Minibinder design against a Paenibacillus electron transfer flavoprotein small subunit

Target, the Paenibacillus electron transfer flavoprotein small subunit (possibly one domain of it): MCVPRISSRCSLRCEAFLDSVKVAKGGIGMRIAVCVKQVNLPREGAALNPADRFALEEALRIRDAQGGEVTVVSMGADPAARVLRSCIALGADEGLLLSDKTFAGGDTMATATVLAQGLMEKIKPLLVICGSHSVDGETGQVGPALADKLDYPHTTHVSEILRLDEQCIRCRRITEDGEEIVELLLPALITVHHGMNQPRMATVKGILRANQSGIRRLNAADLKLMPGSCGLAGSPTRVTRTVQAVASMHNPFEVGGDDMEGQIEAVVALLLRQNQIDERKQPLHS

Starting binder, 66 residues: MEMSKREKLLKLKEEYIKTGNSSEAKEFIVDLLPENEDNDISREEIEAKITDAVVLDTIYQLLAFL

Predicted complex (target, then binder):
């Protein structure tokens, strides 16, 4: 129903919407899921993908203003639990790790399948927020693929949330030609533009709480996933052939890309700092 | 010559992994955590809560934004 670009208003719906807002004034109880990705940095090891900090910060701001819960979700191996714990230190309420050997080596669609199942089985979020980029991937396409698996309306490169209630979200987004305003019916998924906000630092109390927090783990059986619906579905023996060589150029599951990941991380971090400084003045298509 | 907080944490993480000795890492973490935050947690309470079981995780949490 919500179409990209410009939403129309309806007078009859405006009155119903006003009554709904009055009833929900004291606490919407918004269930927000943030998908975060582990990246591997030289010397540091497992780290939060920098672009995902903006997604997390926006979710935390919504919760702080309107109530609700923020759950961070990641598909990965055990080191990703530390990434989720870092998000709890920043203020997330809970971390959910989707981990199974059969998830390894999957492409974007396989990853989206796992994430969608975890979200629907354990959270049923009204809003899913994702970052737009990954330092160890070329583009962040998990968000749109995930929205398709969830059957959620979605939009991308959101630079500002203009309005949010139980029924819809109105967003400003950056496009090649400037900006546009999009309104989506909830439940929905958005990807955020890097630099849409100023991510918070962890507090002493947040770090101590995170150290005491458990990370909930689910495997393929817990998620009721069919064999072959995730990971390198089919034969592992094909991993040793030319198909694997092409896939490994764009797949971060292999350890051998650490030096390249470090260089990409530095470039992305530099770009994020530059965009934060001049975000309002940059004529990116604003 | 001053090392950045991030570089010092990385060095302490590497030394802890190599030797299993967490003493220097714990001391640096307790000093690094801001004492002037608006919180009521004493240095002694921070020291008690940064145990061997969590020192590595605490380093990773600090590295996430340093």
């Amino acid at each position: 129903m919500c179409v990209p670009r410009i939403s129309s208003r309806c007078s009859l719906r405006c009155e119903a919407f006003l009554d709904s807002v009055k009833v929900a004034k004291g606490g919407i109880g918004m269930r927000i899921a943030v998908c975060v990705k582990q990246v591997n940095l030289p010397r540091e090891g497992a780290a939060l993908n920098p672009a995902d900090r903006f997604a997390l910060e926006e979710a935390l701001r919504i919760r702080d203003a309107q109530g609700g819960e923020v759950t961070v979700v990641s598909m990965g191996a055990d080191p990703a639990a530390r990434v989720l714990r870092s998000c709890i230190a920043l203020g997330a309420d809970e971390g959910l790790l989707l981990s199974d050997k059969t998830f390894a080596g999957g492409d974007t669609m396989a990853t989206a399948t796992v994430l969608a199942q975890g979200l629907m089985e354990k959270i049923k979020p009204l809003l899913v927020i994702c970052g737009s980029h990954s330092v160890d991937g070329e583009t962040g396409q998990v968000g749109p693929a995930l929205a398709d698996k969830l059957d959620y309306p979605h939009t991308t490169h959101v630079s500002e949330i203009l309005r949010l209630d139980e029924q819809c979200i109105r967003c400003r987004r950056i496009t090649e030609d400037g900006e546009e305003i999009v309104e989506l019916l909830l439940p929905a998924l958005i990807t955020v533009h890097h630099g849409m906000n100023q991510p918070r630092m962890a507090t002493v109390k947040g770090i101590l709480r995170a150290n005491q927090s458990g990370i909930r783990r689910l495997n393929a059986a817990d998620l009721k996933l069919m064999p072959g619906s995730c990971g390198l579905a089919g034969s592992p023996t094909r991993v040793t052939r030319t198909v694997q060589a092409v896939a490994s150029m764009h797949n971060p599951f292999e350890v051998g890309g650490d030096d390249m990941e470090g260089q990409i991380e530095a470039v992305v971090a530099l770009l994020l700092r530059q965009n934060q400084i001049d975000e309002r003045k940059q004529p990116l298509h604003s | 010559m001053e090392m950045s907080k991030r570089e010092k944490l990385l060095k302490l993480k590497e030394e802890y992994i190599k030797t299993g000795n967490s003493s220097e890492a714990k001391e640096f973490i307790v000093d690094l955590l801001p004492e002037n935050e608006d919180n009521d947690i004493s240095r002694e309470e921070i020291e008690a809560k940064i145990t061997d079981a969590v020192v590595l995780d605490t380093i990773y949490q600090l590295l996430a934004f340093l």

The site on the target includes the charged pair Arg43 and Glu44, a helical face from Arg82 to Leu90, and a loop and helix from Met201 to Gln212 that expose Val204, Ile207 and Leu208. Binder helix 1 meets the charged pair, helices 2 and 3 lie against the Val204 helix, and helix 4 reaches all three patches.

All structures and effects here are computed predictions, not measurements. Edits are always to the binder, and each design is built on and compared with the reference, the best design so far.

1. Predicted binding after Val54Phe/Leu62Gln/Leu63Tyr is much weaker. In the reference, these positions touch target Asn211, Ile207 and Glu44, respectively. The variant cannot be placed reliably, so its contacts are unknown. Crowding by the aromatic rings and a polar amide beside target Ile207 are both possible causes.

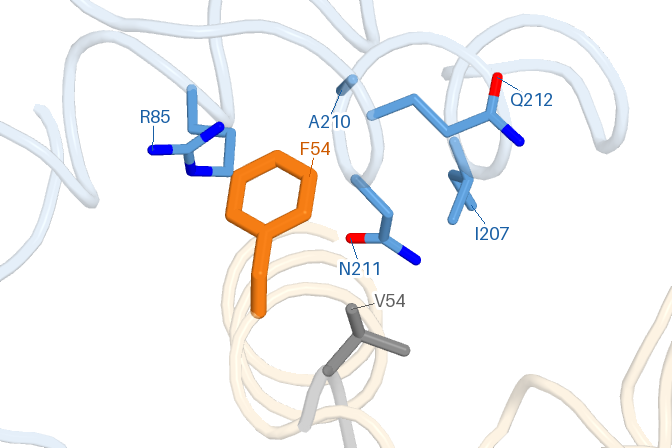
Val54Phe is overlaid on the reference pose near target Ile207 and Asn211, with the old side chain gray, the new one orange and target residues blue. Each close-up shows one of several predicted models, with close polar atoms joined by dashes; the text counts only contacts that most of the models share.

2. Binding-wise, the Lys13Gln/Phe65Asn variant is predicted to be severely impaired. Binder Lys13 hydrogen bonds to the backbone of target Arg43 and Glu44, while binder Phe65 rests against target Met201 and Ala202. No dependable pose emerges for the variant, and this design alone cannot separate the two edits.

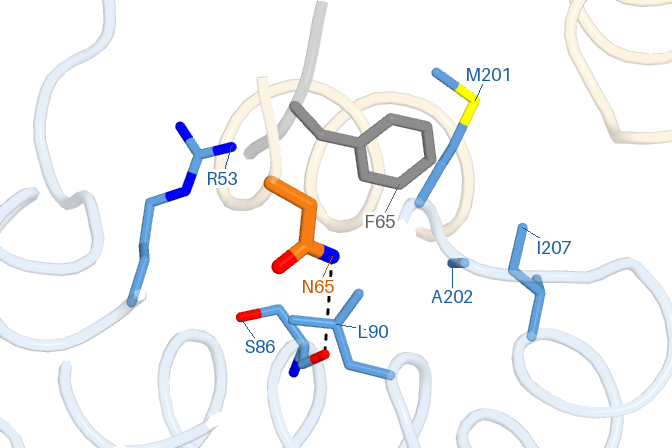
Phe65Asn is shown with target Arg53, Leu90, Met201 and Ala202.

3. Glu7Asp/Leu56His is likely a large setback for predicted binding. Binder Glu7 forms a salt bridge with target Arg43, whereas binder Leu56 only grazes target Arg82. Aspartate keeps the charge but may be too short for the bridge, although the variant's placement is too uncertain to check this.

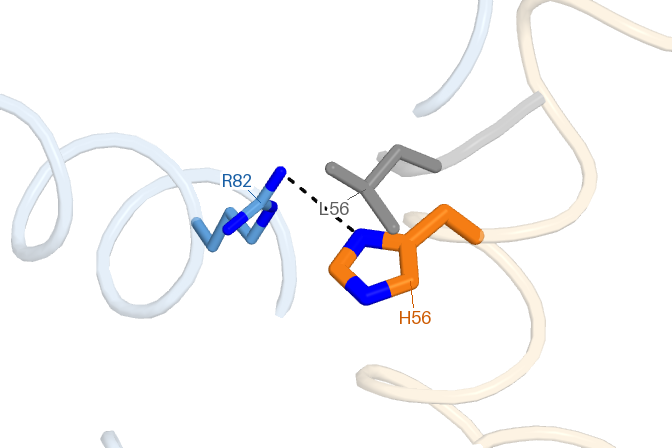
Leu56His is shown beside target Arg82.

4. As a result of Glu37Pro/Tyr60Ser/Gln61Ile, predicted affinity roughly holds. The binder gives up hydrogen bonds to target Arg82, Asn211 and the Val204 backbone. In exchange, its Ile61 lies against target Ser86, Ala89 and Ile207, and its Asp38 pairs with target Lys205. Gains and losses may cancel, and the starting binder remains the reference.

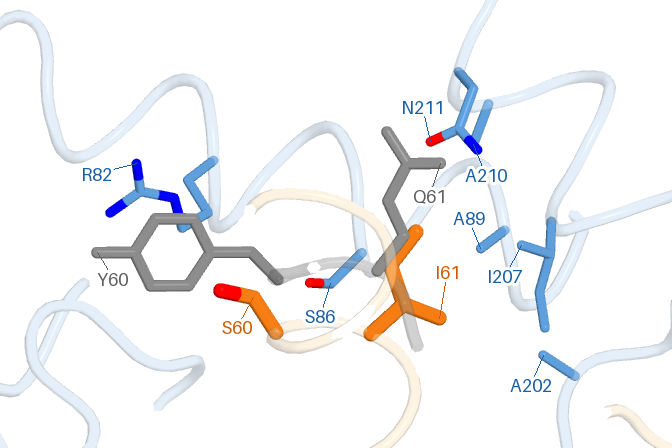
Gln61Ile and Tyr60Ser are shown with target Arg82, Ser86, Ala89 and Ile207.

5. Here is the call for Gln61Met/Phe65Asn: predicted binding is sharply up. Binder Met61 trades a hydrogen bond to target Asn211 for packing across Arg85, Ser86, Ala89, Ile207 and Ala210. A flexible, nonpolar chain seems to suit this space between two target helices. Binder Asn65 stays against target Met201 and Ala202 and adds a hydrogen bond to the Ala202 backbone. Phe65Asn also appears in design 2, so it does not guarantee a gain. Both edits enter the reference.

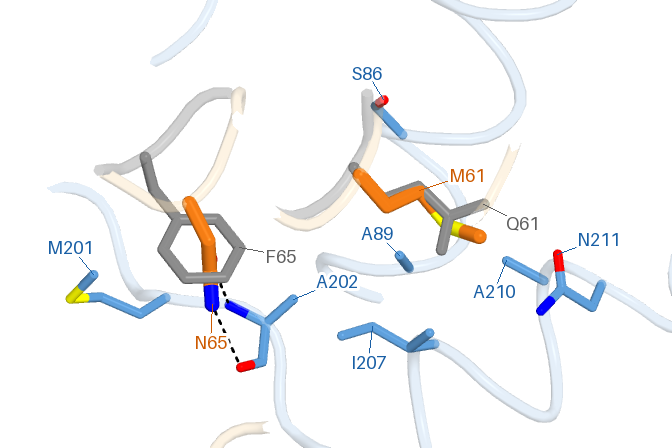
Gln61Met and Phe65Asn are shown with target Ala89, Met201, Ala202 and Ile207.

6. Should Asn36Ser/Ile46Leu/Leu56Glu be made, recognition of the target is expected to deteriorate. Binder Glu56 gains a salt bridge to target Arg82, but positions 36 and 46 loosen their hold on target Val204. Binder Pro34 and Ile50 also lose their packing. The new charge pair apparently cannot make up the difference.

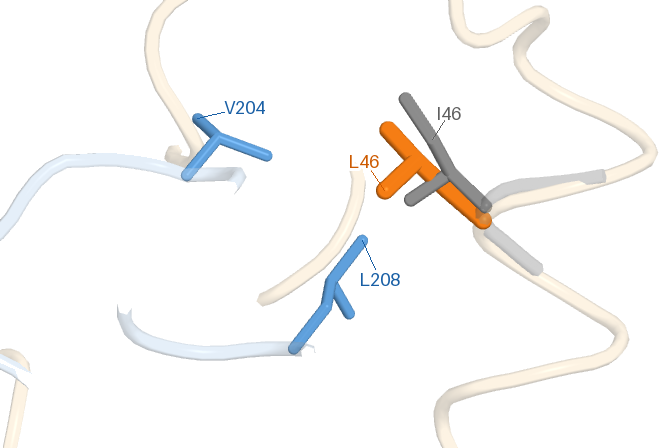
Ile46Leu is shown with target Val204 and Leu208, the old binder overlaid on the new pose.

7. Modelled binding after Leu33Phe/Ile46Leu/Lys49Val is much weaker. Binder Phe33 makes fuller contact with target Val204 and Ile207, and binder Val49 still meets target Leu208. However, binder Leu46 only brushes target Val204, and the binder's Pro34 and Ile50 contacts disappear again. The larger ring may displace its neighbours, but the contacts do not clearly explain so large a drop.

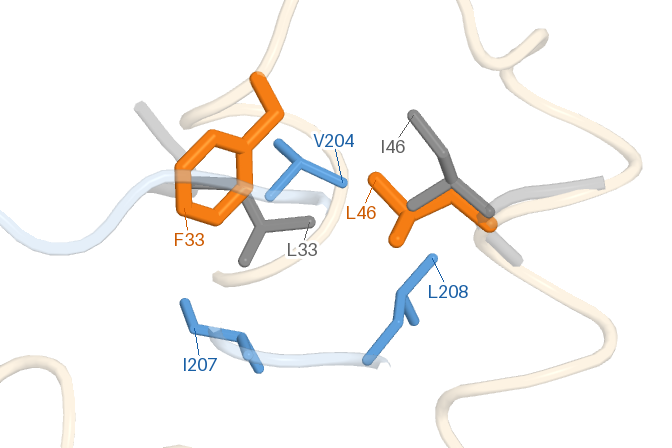
Leu33Phe and Ile46Leu are shown with target Val204, Ile207 and Leu208, the old binder overlaid on the new pose.

8. For binding, the Lys13Gln/Ile46Phe/Asn65Gln variant is computed to be strongly impaired. Binder Phe46 adds contact with target Leu208, and binder Gln65 keeps the backbone hydrogen bond while reaching target Leu90. Binder Gln13, however, loses the bonds to target Arg43 and Glu44. Together with design 2, this casts suspicion on Lys13Gln, though packing by binder Pro34 and Ile50 is lost too.

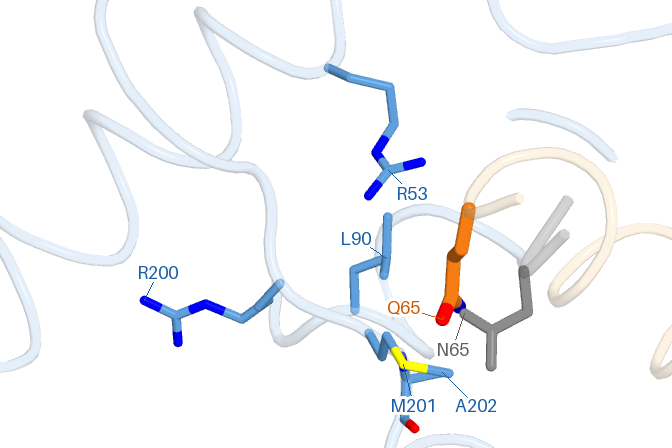
Asn65Gln is shown with target Leu90, Met201 and Ala202.

9. Leu10Lys/Lys13Asn is predicted to be a major setback. Both original residues engage target Arg43 and Glu44, and the variant has no trustworthy pose. Plausibly, lysine at position 10 brings an unwelcome positive charge near the arginine, while asparagine at 13 cannot reach the target backbone.

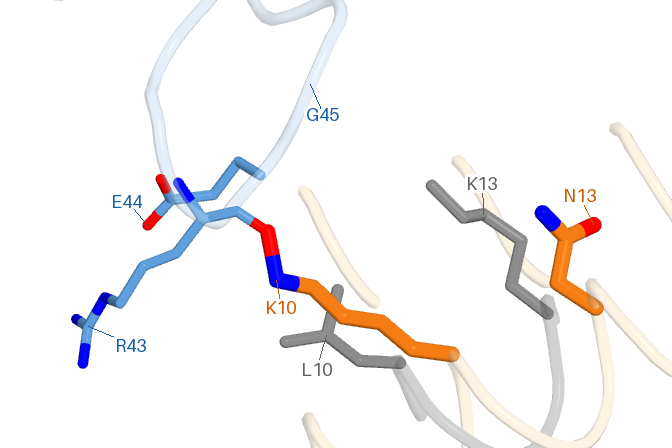
Leu10Lys and Lys13Asn are shown with target Arg43, Glu44 and Gly45.

10. As a result of Asn21Asp/Tyr60Ala/Ala64Met, predicted affinity increases. Binder Met64 keeps its backbone hydrogen bond to target Arg53 and extends onto Ser86 and Leu90. Binder Ala60 still touches target Arg82, and position 21 has no lasting contact before or after. The pose shifts, bringing binder Glu37 onto target Thr203 and Val204 as binder Pro34 and Ile46 lose packing. Methionine's added reach is a plausible cause, though it is not tested alone. All three edits enter the reference.

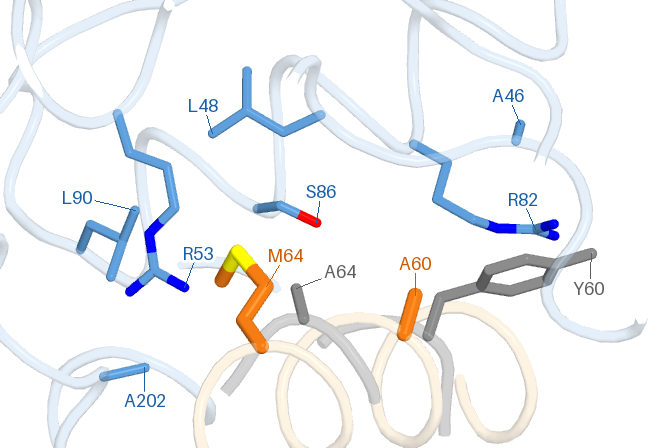
Ala64Met and Tyr60Ala are shown with target Arg53, Arg82, Ser86 and Leu90.

11. The call for Asn36Ser/Ile41Tyr/Lys49Glu is that predicted binding is about flat. Binder Tyr41 adds target Val204 to its contacts with Lys205 and Leu208, and binder Glu49 hydrogen bonds to target Gln212. Binder Glu37 loses its bond to the target backbone, perhaps offsetting these gains. The edits are not kept.

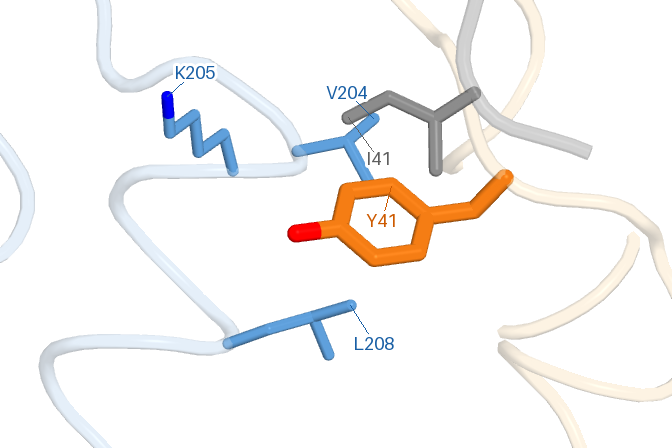
Ile41Tyr is shown with target Val204, Lys205 and Leu208.

12. Should Met61Phe/Met64Tyr/Asn65Tyr be made, recognition is predicted to deteriorate greatly. The binder adopts a different pose, in which these positions leave target Ser86, Ala202 and Ile207 for a surface around Pro50, Phe54 and His133. Three aromatic rings together are probably too bulky for the original site.

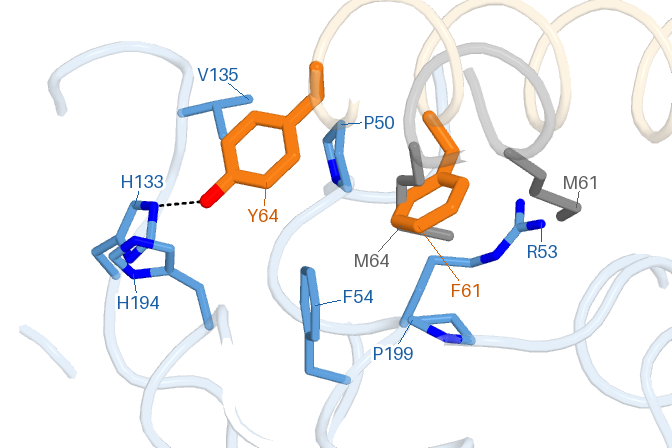
Met64Tyr and Met61Phe are shown with target Pro50, Arg53, Phe54 and His133, the old binder overlaid on the new pose.

13. Computed binding after Leu10Ile/Ile46Leu is about the same. Binder Ile10 sits against target Arg43 and Glu44 as leucine does, and binder Leu46 settles on target Leu208 while binder Ile41 loses that contact. These swaps preserve size and nonpolar character and seem tolerated here. The reference is unchanged.

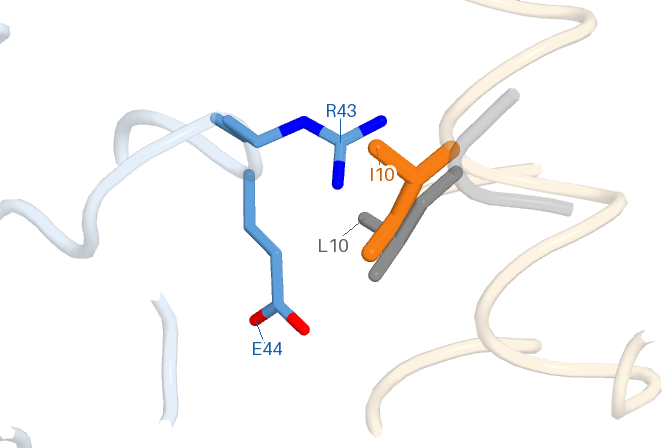
Leu10Ile is shown with target Arg43 and Glu44.

14. Binding-wise, the Arg6Gln/Leu10Ile/Glu14Leu variant is predicted to be heavily impaired. The salt bridges from binder Arg6 to target Glu44 and from binder Glu14 to target Arg43 vanish. The pose shifts, and binder Glu7 loses its bridge as well. Since Leu10Ile is tolerated in design 13, the lost charges are the likelier cause.

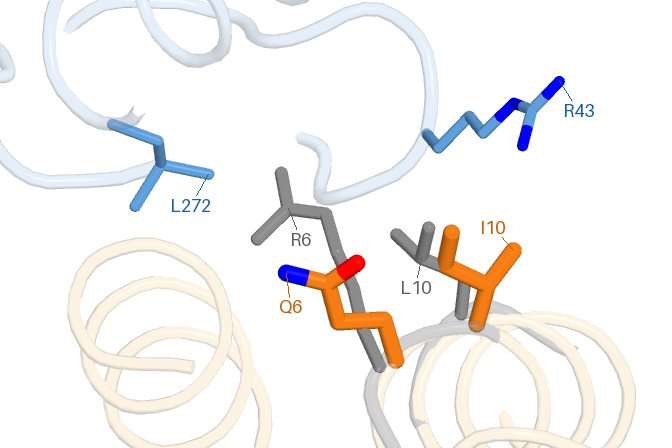
Leu10Ile and Arg6Gln are shown with target Arg43 and Leu272, the old binder overlaid on the new pose.

15. Glu7Asn/Asp57Val/Asn65Lys is likely a large setback for modelled binding. The edits remove the acids that pair with target Arg43, Arg82 and Arg85, and replace the amide that bonds to target Ala202. No reliable pose results. A more positive binder presumably suits this arginine-rich surface poorly, but no single edit can be blamed.

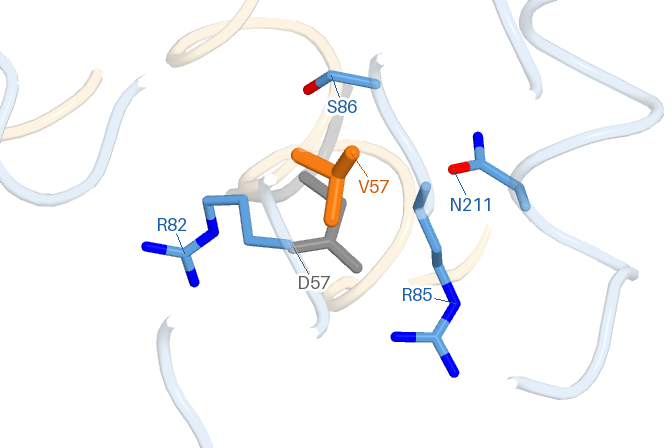
Asp57Val is overlaid on the reference pose near target Arg82 and Arg85.

16. As a result of Lys11Ser/Ile46Leu, expected affinity more or less holds. Before and after, binder position 11 only skims target Arg43, and position 46 lightly touches target Val204 and Leu208. Both appear peripheral in this pose, and the edits are not carried forward.

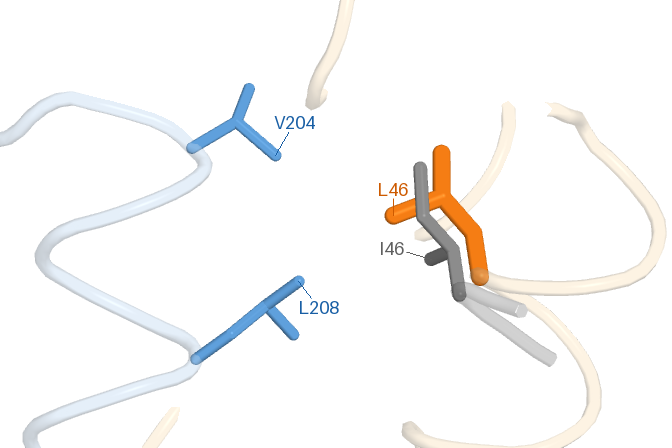
Ile46Leu is shown with target Val204 and Leu208.

17. Here is the call for Glu7Asp/Leu62Phe: predicted binding is sharply down. Binder Phe62 keeps the contact with target Ile207. Binder Asp7, however, scarcely reaches target Arg43, so the salt bridge breaks, and binder Lys13 loses its bond to that residue's backbone. As in design 3, this suggests that length matters at position 7, although a cost from the phenylalanine cannot be excluded.

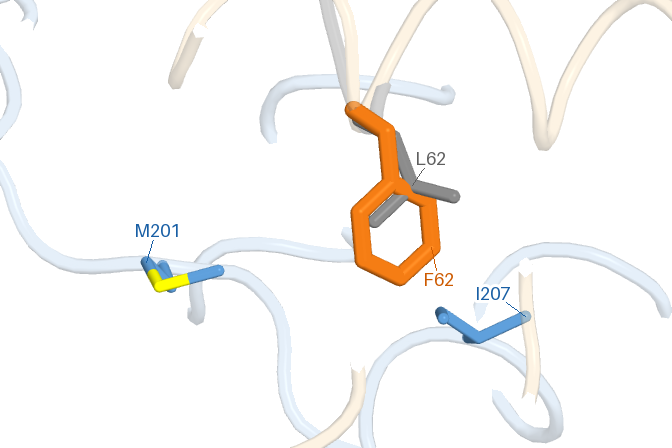
Leu62Phe is shown with target Met201 and Ile207, the old binder overlaid on the new pose.

The best overall is design 10, which carries Asn21Asp/Tyr60Ala/Gln61Met/Ala64Met/Phe65Asn relative to the start. Its predicted binding is far stronger than the starting binder's, and its interface is modelled with confidence.

Final sequence: MEMSKREKLLKLKEEYIKTGDSSEAKEFIVDLLPENEDNDISREEIEAKITDAVVLDTIAMLLMNL

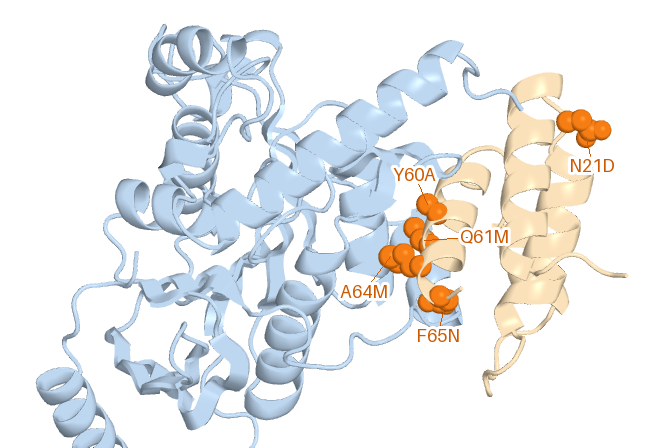
The whole final complex is shown with the target pale blue, the binder pale orange and side chains that differ from the start as orange spheres.

On binder helix 1, the predictions favor long, complementary charges around target Arg43 and Glu44: Arg6, Glu7 and Glu14 for salt bridges, Lys13 for bonds to the backbone, and leucine or isoleucine at 10 for packing. Every design that shortens or neutralizes one of these charged residues fares much worse, though always alongside other edits.

On binder helix 4, they favor flexible, nonpolar methionines at 61 and 64, which together cover target Ser86, Ala89, Leu90 and Ile207. Binder Asn65 supplies an amide for the target Ala202 backbone, binder Asp57 pairs with target Arg82 and Arg85, and alanine suffices at 60. Between these helices, binder Leu33, Glu37, Asp40, Ile41 and Lys49 line the target's Val204 helix, where extra bulk brings no predicted gain in the combinations tried.

The predictions argue against disturbing the helix 1 charges, placing aromatic rings at 61, 64 and 65 together, and trading acidic or nonpolar residues for a more positive surface opposite the target's arginines.